# Interface variants of an antibody Fv against a DUF4177 domain-containing protein

Target, DUF4177 domain-containing protein from Eubacteriales: MTYKTIVIDQVKKAKKLAMEIENKANEMAKSDWELVTFSTVASGKAVLVFRTQNDAAAEPEKEETPATKENDGTEK

Starting design, an antibody Fv with each chain numbered sequentially: VH: QVQLQESGPGLVKPSETLSLTCAVSGYSVSSFYALGWIRQPPGKGLEWIGSIFHRGRTNYNPSLKSRVTISVDTSKNQFSLKLSSVTAADTAVYYCAGEKFGPSSFDNWGQGTLVTVSS VL: QSVLTQPPSVSAAPGQKVTISCSGSSSNIGSNLVSWYQQLPGTAPKLLIYDSNKRPSGIPDRFSGSKSGTSATLGITGLQTGDEADYYCGTRDSRGIWVFGGGTKLEIK

Modelled complex:
Amino acid sequence: MTYKTIVIDQVKKAKKLAMEIENKANEMAKSDWELVTFSTVASGKAVLVFRTQNDAAAEPEKEETPATKENDGTEK
Amino acid sequence: QVQLQESGPGLVKPSETLSLTCAVSGYSVSSFYALGWIRQPPGKGLEWIGSIFHRGRTNYNPSLKSRVTISVDTSKNQFSLKLSSVTAADTAVYYCAGEKFGPSSFDNWGQGTLVTVSS
Amino acid sequence: QSVLTQPPSVSAAPGQKVTISCSGSSSNIGSNLVSWYQQLPGTAPKLLIYDSNKRPSGIPDRFSGSKSGTSATLGITGLQTGDEADYYCGTRDSRGIWVFGGGTKLEIK
Repeated sequence: MTYKTIVIDQVKKAKKLAMEIENKANEMAKSDWELVTFSTVASGKAVLVFRTQNDAAAEPEKEETPATKENDGTEK
Repeated sequence: QVQLQESGPGLVKPSETLSLTCAVSGYSVSSFYALGWIRQPPGKGLEWIGSIFHRGRTNYNPSLKSRVTISVDTSKNQFSLKLSSVTAADTAVYYCAGEKFGPSSFDNWGQGTLVTVSS
Repeated sequence: QSVLTQPPSVSAAPGQKVTISCSGSSSNIGSNLVSWYQQLPGTAPKLLIYDSNKRPSGIPDRFSGSKSGTSATLGITGLQTGDEADYYCGTRDSRGIWVFGGGTKLEIK
């Protein structure tokens, strides 16, 4: 799991800040980055925290079934 | 600074596969939001070929999708383009580019390399 | 035939101001952030405007961008001969597919 942060600044009005957060989150989502949280700070700034989904990052080509077949050999 | 540089054959025969590599220096290929290939036929505009995102997910121009593969080699800090079954229409300058500072723009570009498809 | 429509060329005298339009649709410019690229003769494109109206470091403030509805506009004031270039708008559409305008040649006369 990898995280990145982006700063939005100089946004005084709540409606405008909400719009900028939404626009940035939607653009980041097109590159597989999910908004995790944000926090506003003094002076009309917000820090947004994004993470990227880990496609089991290094997982090889998809195998047909990962599960171990339970074979309880219960003799039945 | 960050630099991107394309390399590969400048001449490719029709029906063969165009293969290019972009070497990245000054920044890890794993740290870009996305890495992309854009081409420009002589005297014409820009056409996006496709992009590869963090950890390998790809998105391709629908008009080229059946012929395009983009991949990353993190150990060499490179990413590559393969375009199969080329024709004269694939003659263009090919650019590699990166979305380093955010995902809404190509903020780093290579110098471009001309690939001519000709017999 | 580009998805985003730009005038093929514009011209102006040194010191003057010019605007370059980029017209799209609700599924691209109307819902997404726009970027602008400058391509000087014989060179690679260079990012000029990102997020519709923001300048990267090193781009002078005589370059500006705006977006309204399904259109975007690049403004250049104080024109210099070094501004003679092709200018492209670009955006990702709602599917995440990058689309570019056909380019506008700026001539300084």

Nothing here has been measured in a laboratory: the structures are computed, and each effect is called from how a structure prediction model rates the modelled interface.

## CDR-L3, CDR-H1 and neighbouring loops

The first variant carries the mutation L:D93Q in CDR-L3, and it is predicted to be damaging. In the starting design, the backbone of L:D93 hydrogen-bonds to target K30. The variant has no reliable modelled placement, so its new contacts cannot be read. Q loses the negative charge of D, which may suit a site beside a lysine less well. The starting design remains the working design.

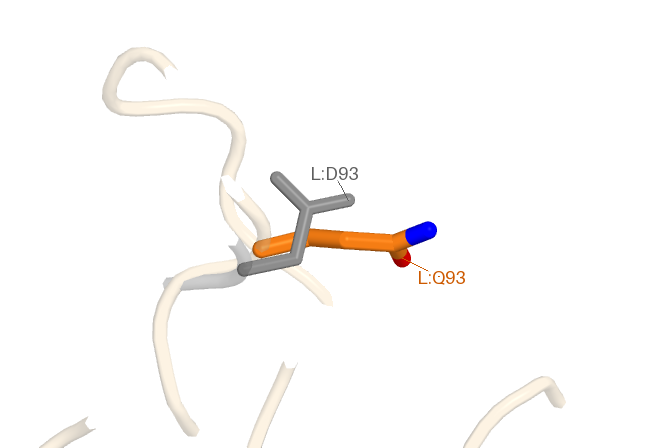
L:D93Q laid onto the earlier design's pose, with the old side chain gray and the new one orange; target residues would be blue, but none is close enough to be drawn. In every panel, a dashed line is a polar contact in that particular model; only those that persist from model to model count as bonds in the text.

The next variant combines H:Y33R in CDR-H1, H:R57W in CDR-H2 and L:D51S in CDR-L2. It is expected to be a much weaker binder than the working design, and it is dropped. Before the change, H:Y33 packs against target K4, M28 and W33, H:R57 forms a salt bridge with target D32, and L:D51 forms one with target K24. The triple mutation removes both charged partners and puts a positive charge near target K4, a plausible source of trouble, though the three effects cannot be separated.

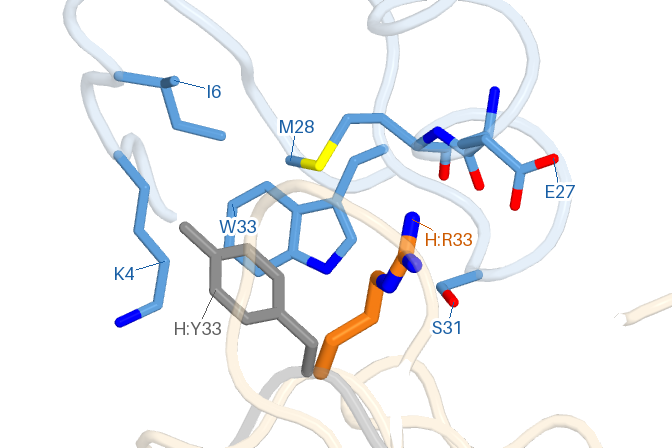
H:Y33R laid onto the earlier design's pose, near target K4, I6, E27, M28, S31 and W33.

H:S31G, in CDR-H1, is a single mutation, and this variant is expected to be a much stronger binder. It becomes the working design. The listed contact is the same before and after: the backbone of residue 31 hydrogen-bonds to target K4. What changes is the pose, which shifts. Glycine has no side chain, so the loop may settle more freely against the target, but the contacts alone do not explain so large a gain.

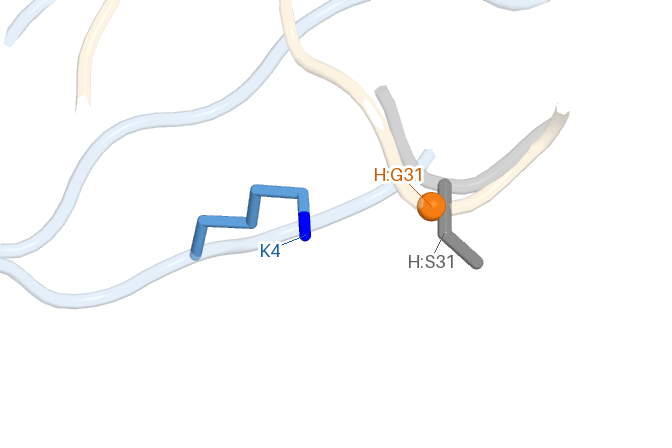
H:S31G in CDR-H1, with target K4.

## CDR-H2 and its surroundings

H:R57K keeps a positive charge in CDR-H2, yet it is predicted to be damaging, and the working design stands. In that design, the side chain of H:R57 forms a salt bridge with target D32, packs against it and hydrogen-bonds to the backbone of target K30. K57 is left with only slight contact to D32. The pose shifts, and H:H54 and H:R55 lose packing on target T2 and D32, while H:S104 gains a hydrogen bond to target E27. Positive charge alone seems insufficient here; the larger, more hydrogen-bond-rich arginine group probably matters.

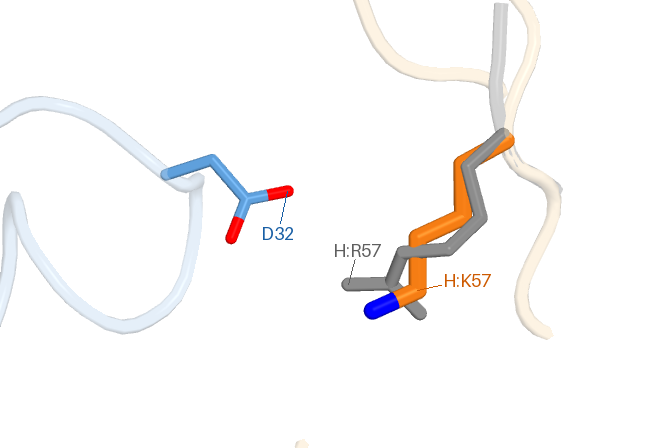
H:R57K, with the old binder laid onto the new pose, near target D32.

A variant with H:H54K and H:R55P in CDR-H2 and L:D51L in CDR-L2 is predicted to be severely damaging, so none of the three is kept. In the working design, H:H54 packs on target T2, W33 and T52, H:R55 packs on target D32 and Q53, and L:D51 pairs with target K24. Leucine cannot maintain that salt bridge, which may contribute, but the new placement is too uncertain to divide the blame.

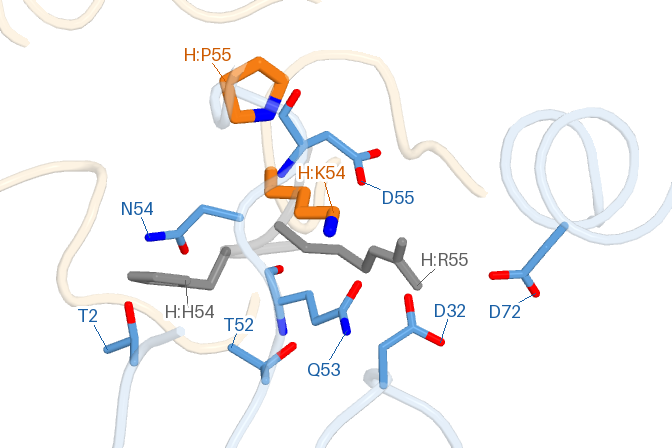
H:R55P and H:H54K laid onto the earlier design's pose, near target T2, D32, T52, Q53, N54, D55 and D72.

H:T58N, also in CDR-H2, is expected to make a much weaker binder, and the working design is unchanged. Neither T58 nor N58 holds a steady contact with the target. The pose nevertheless shifts: H:H54 loses its packing on target W33, H:R55 its packing on target D32, and H:R57 its hydrogen bond to the backbone of target K30. Gains by H:Y33 on target I6 and by L:K54 around target D9 and Q10 do not compensate in the prediction. Why this mutation moves the pose is not clear from the contacts.

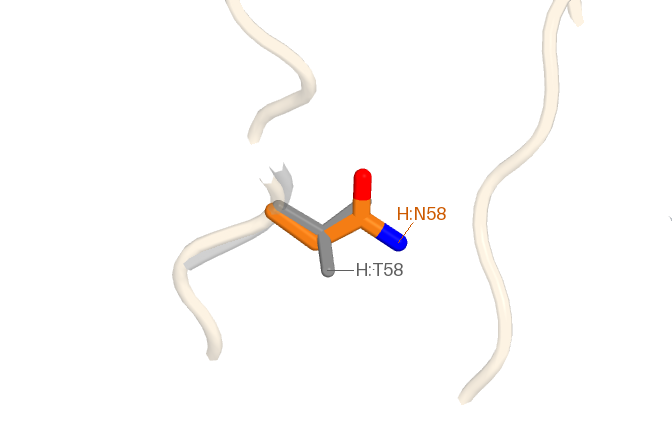
H:T58N, with the old binder laid onto the new pose; no target residue is close enough to be drawn.

Next come H:R55T in CDR-H2 with L:D93Y and L:G96P in CDR-L3. Together they are predicted to be highly damaging, and the working design stays. H:R55 packs on target D32 and Q53 beforehand, whereas L:D93 and L:G96 only skim target K30. Threonine is smaller than arginine and uncharged, so it may engage D32 less well. With no dependable pose for the variant, however, either light-chain mutation could be equally responsible.

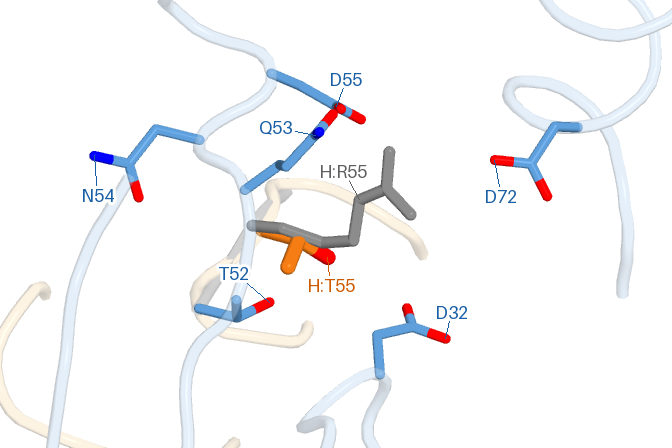
H:R55T laid onto the earlier design's pose, near target D32, T52, Q53, N54, D55 and D72.

## CDR-H1, CDR-H3 and CDR-L1

The variant H:G31A/H:S104G/L:N32D touches CDR-H1, CDR-H3 and CDR-L1. It is predicted to be tolerated, with essentially no change, and the working design is retained. A31 keeps the backbone hydrogen bond to target K4. At H:104, serine's packing on target E27 gives way to a backbone hydrogen bond from glycine. L:D32 replaces a hydrogen bond to target K30 with a salt bridge, but also sits near the like-charged E27. That attraction and repulsion may roughly cancel, though the combination hides individual effects.

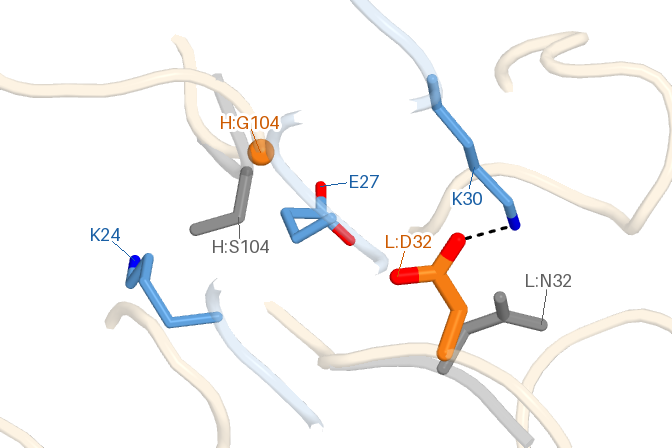
L:N32D and H:S104G, near target K24, E27 and K30.

H:Y33I, H:R55S and L:N32S, in CDR-H1, CDR-H2 and CDR-L1, are predicted to be advantageous as a set, and all three enter the working design. I33 still packs on target K4, M28 and W33, and its backbone adds a hydrogen bond to W33. S55 hydrogen-bonds to target D32 while still packing on it, and L:S32 now hydrogen-bonds to target E27 instead of K30. Elsewhere, H:H54 gains a hydrogen bond to target T2, while L:R92 loses its salt bridge with E27. Isoleucine's nonpolar side chain appears compatible with the packing at H:33, but no single mutation can claim the gain.

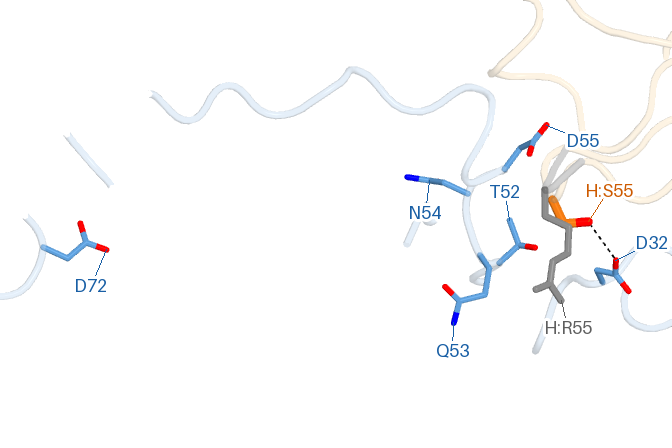
H:R55S in CDR-H2, near target D32, T52, Q53, N54, D55 and D72.

H:G31S puts serine back into CDR-H1, now in the improved background. The variant is expected to be a weaker binder and is not carried forward. The backbone hydrogen bond to target K4 survives, as it does with every residue tried here. Lost instead are the backbone hydrogen bond from H:K100 to target K4 and the packing of H:P103 on target K24. The added side chain may disturb how the neighbouring loops settle.

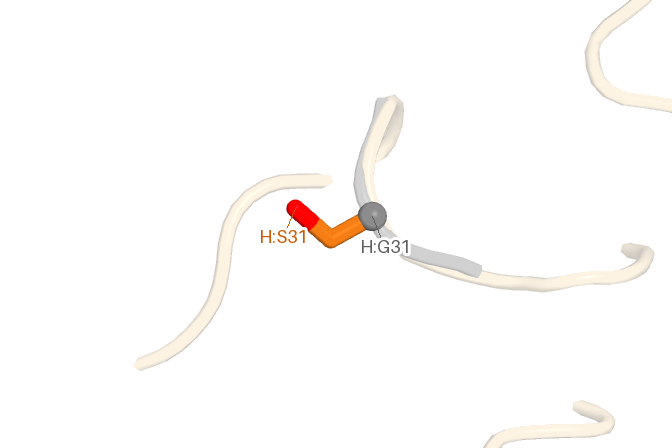
H:G31S in CDR-H1; no target residue is close enough to be drawn.

With H:I33T in CDR-H1, H:G56N in CDR-H2 and L:S31T in CDR-L1, the variant is predicted to be damaging, and the working design holds. T33 only grazes target M28, S31 and W33, giving up the firm packing of I33 and its backbone hydrogen bond to W33. N56 gains packing on target D55, and H:F101 moves onto target K4, I6 and M28, yet the prediction still falls. Threonine's smaller, more polar side chain probably fills the H:33 site less well, although the other two mutations may contribute.

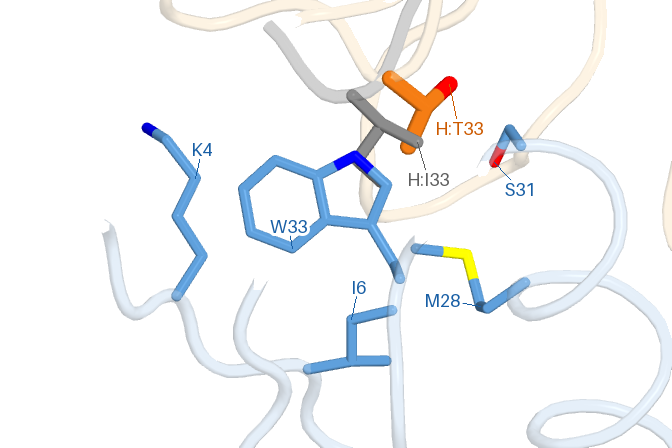
H:I33T in CDR-H1, near target K4, I6, M28, S31 and W33.

## CDR-H2, CDR-L2 and CDR-H3

H:H54K is now tested by itself in CDR-H2, and it is predicted to be strongly damaging; H54 stays. Lysine still packs on target T2, W33 and T52, but the hydrogen bonds that histidine makes to target T2 and N54 disappear. The swap also replaces an aromatic ring with a flexible, charged chain, which may be a poorer match for this mixed polar and aromatic patch.

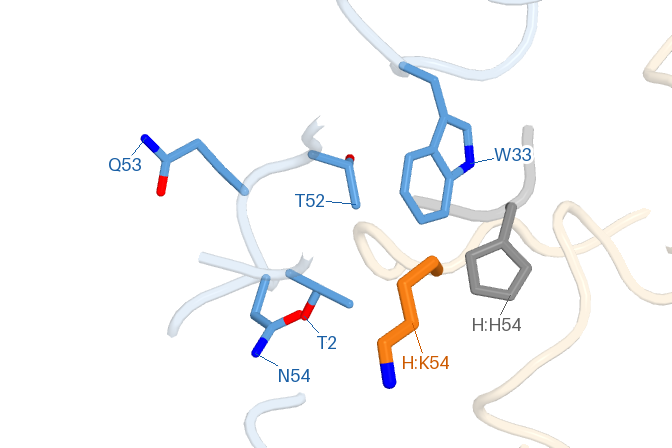
H:H54K in CDR-H2, near target T2, W33, T52, Q53 and N54.

L:K54V, in CDR-L2, is expected to yield a much weaker binder, so the lysine is kept. The side chain of L:K54 forms a salt bridge with target E20, hydrogen-bonds to the backbone of target D9 and packs on target Q10. Valine can form neither the salt bridge nor the side-chain hydrogen bond, a likely reason for the loss, even though the variant's own pose is unreliable.

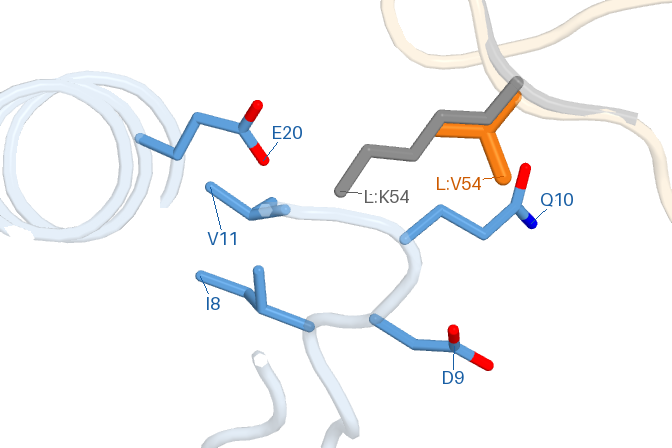
L:K54V laid onto the earlier design's pose, near target I8, D9, Q10, V11 and E20.

H:S104R, in CDR-H3, is predicted to be severely damaging, and the working design remains as it was. Serine hydrogen-bonds to target E27; arginine gains a salt bridge with that residue but comes close to the like-charged K30. The pose shifts, costing H:I33 its backbone hydrogen bond to target W33 and H:H54 its hydrogen bonds to target T2 and N54. The bulk and charge of arginine may cost more than the new salt bridge returns.

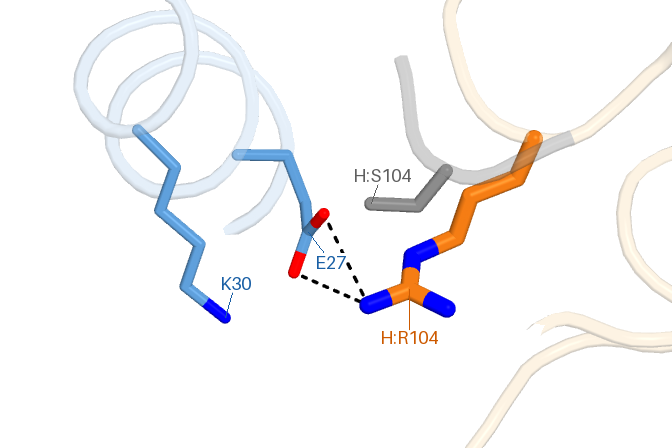
H:S104R in CDR-H3, near target E27 and K30.

H:K100T, also in CDR-H3, is predicted to be advantageous and joins the working design. The backbone of K100 hydrogen-bonds to target K4, whereas T100 hardly meets that residue. The lost contact cannot explain a gain; removing a positive charge near a target lysine is one possible reason.

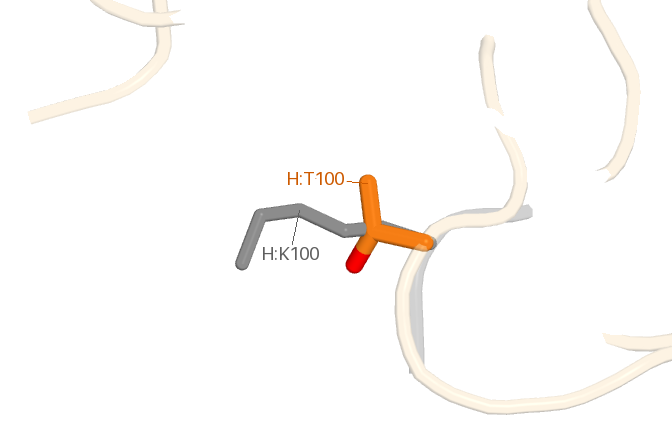
H:K100T in CDR-H3; no target residue is close enough to be drawn.

This last working design is the best overall and is expected to be a much stronger binder than the starting design. It carries H:S31G/H:Y33I/H:R55S/H:K100T and L:N32S.

Best design, heavy and light chains: VH: QVQLQESGPGLVKPSETLSLTCAVSGYSVSGFIALGWIRQPPGKGLEWIGSIFHSGRTNYNPSLKSRVTISVDTSKNQFSLKLSSVTAADTAVYYCAGETFGPSSFDNWGQGTLVTVSS VL: QSVLTQPPSVSAAPGQKVTISCSGSSSNIGSSLVSWYQQLPGTAPKLLIYDSNKRPSGIPDRFSGSKSGTSATLGITGLQTGDEADYYCGTRDSRGIWVFGGGTKLEIK

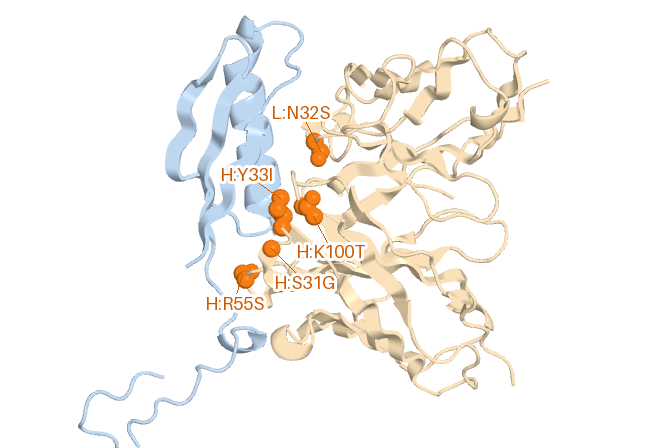
The whole final complex, with the target pale blue, the binder pale orange and the side chains that differ from the start shown as orange spheres.

## What this target wants from a binder

The predictions favor glycine at H:31, where serine does worse in both backgrounds; alanine was tolerated, but only within a combination. At H:33 they lean toward a nonpolar side chain that packs on target K4 and M28, with isoleucine ahead of threonine or arginine, although every test there included other mutations.

In CDR-H2, the clearest advice is to keep H54 for its polar contacts and R57 for target D32, since lysine fails at each when tried alone. T58 also deserves keeping, for reasons the contacts do not show. Serine at H:55 suits D32 in the best design, while proline and threonine appear only in failed combinations.

In CDR-H3, a small residue at H:104 is favored over arginine near target E27 and K30, and threonine over lysine at H:100. On the light chain, K54 should stay to meet target E20 and D9. Acidic D51, facing target K24, looks worth preserving, but its replacements were never isolated. D93 is better left alone than changed to glutamine, and serine at L:32 is a reasonable, though not separately tested, choice.

Above all, the predictions warn against adding positive charge near target K4 and K30, and against assuming that one new salt bridge will repay a disturbed pose.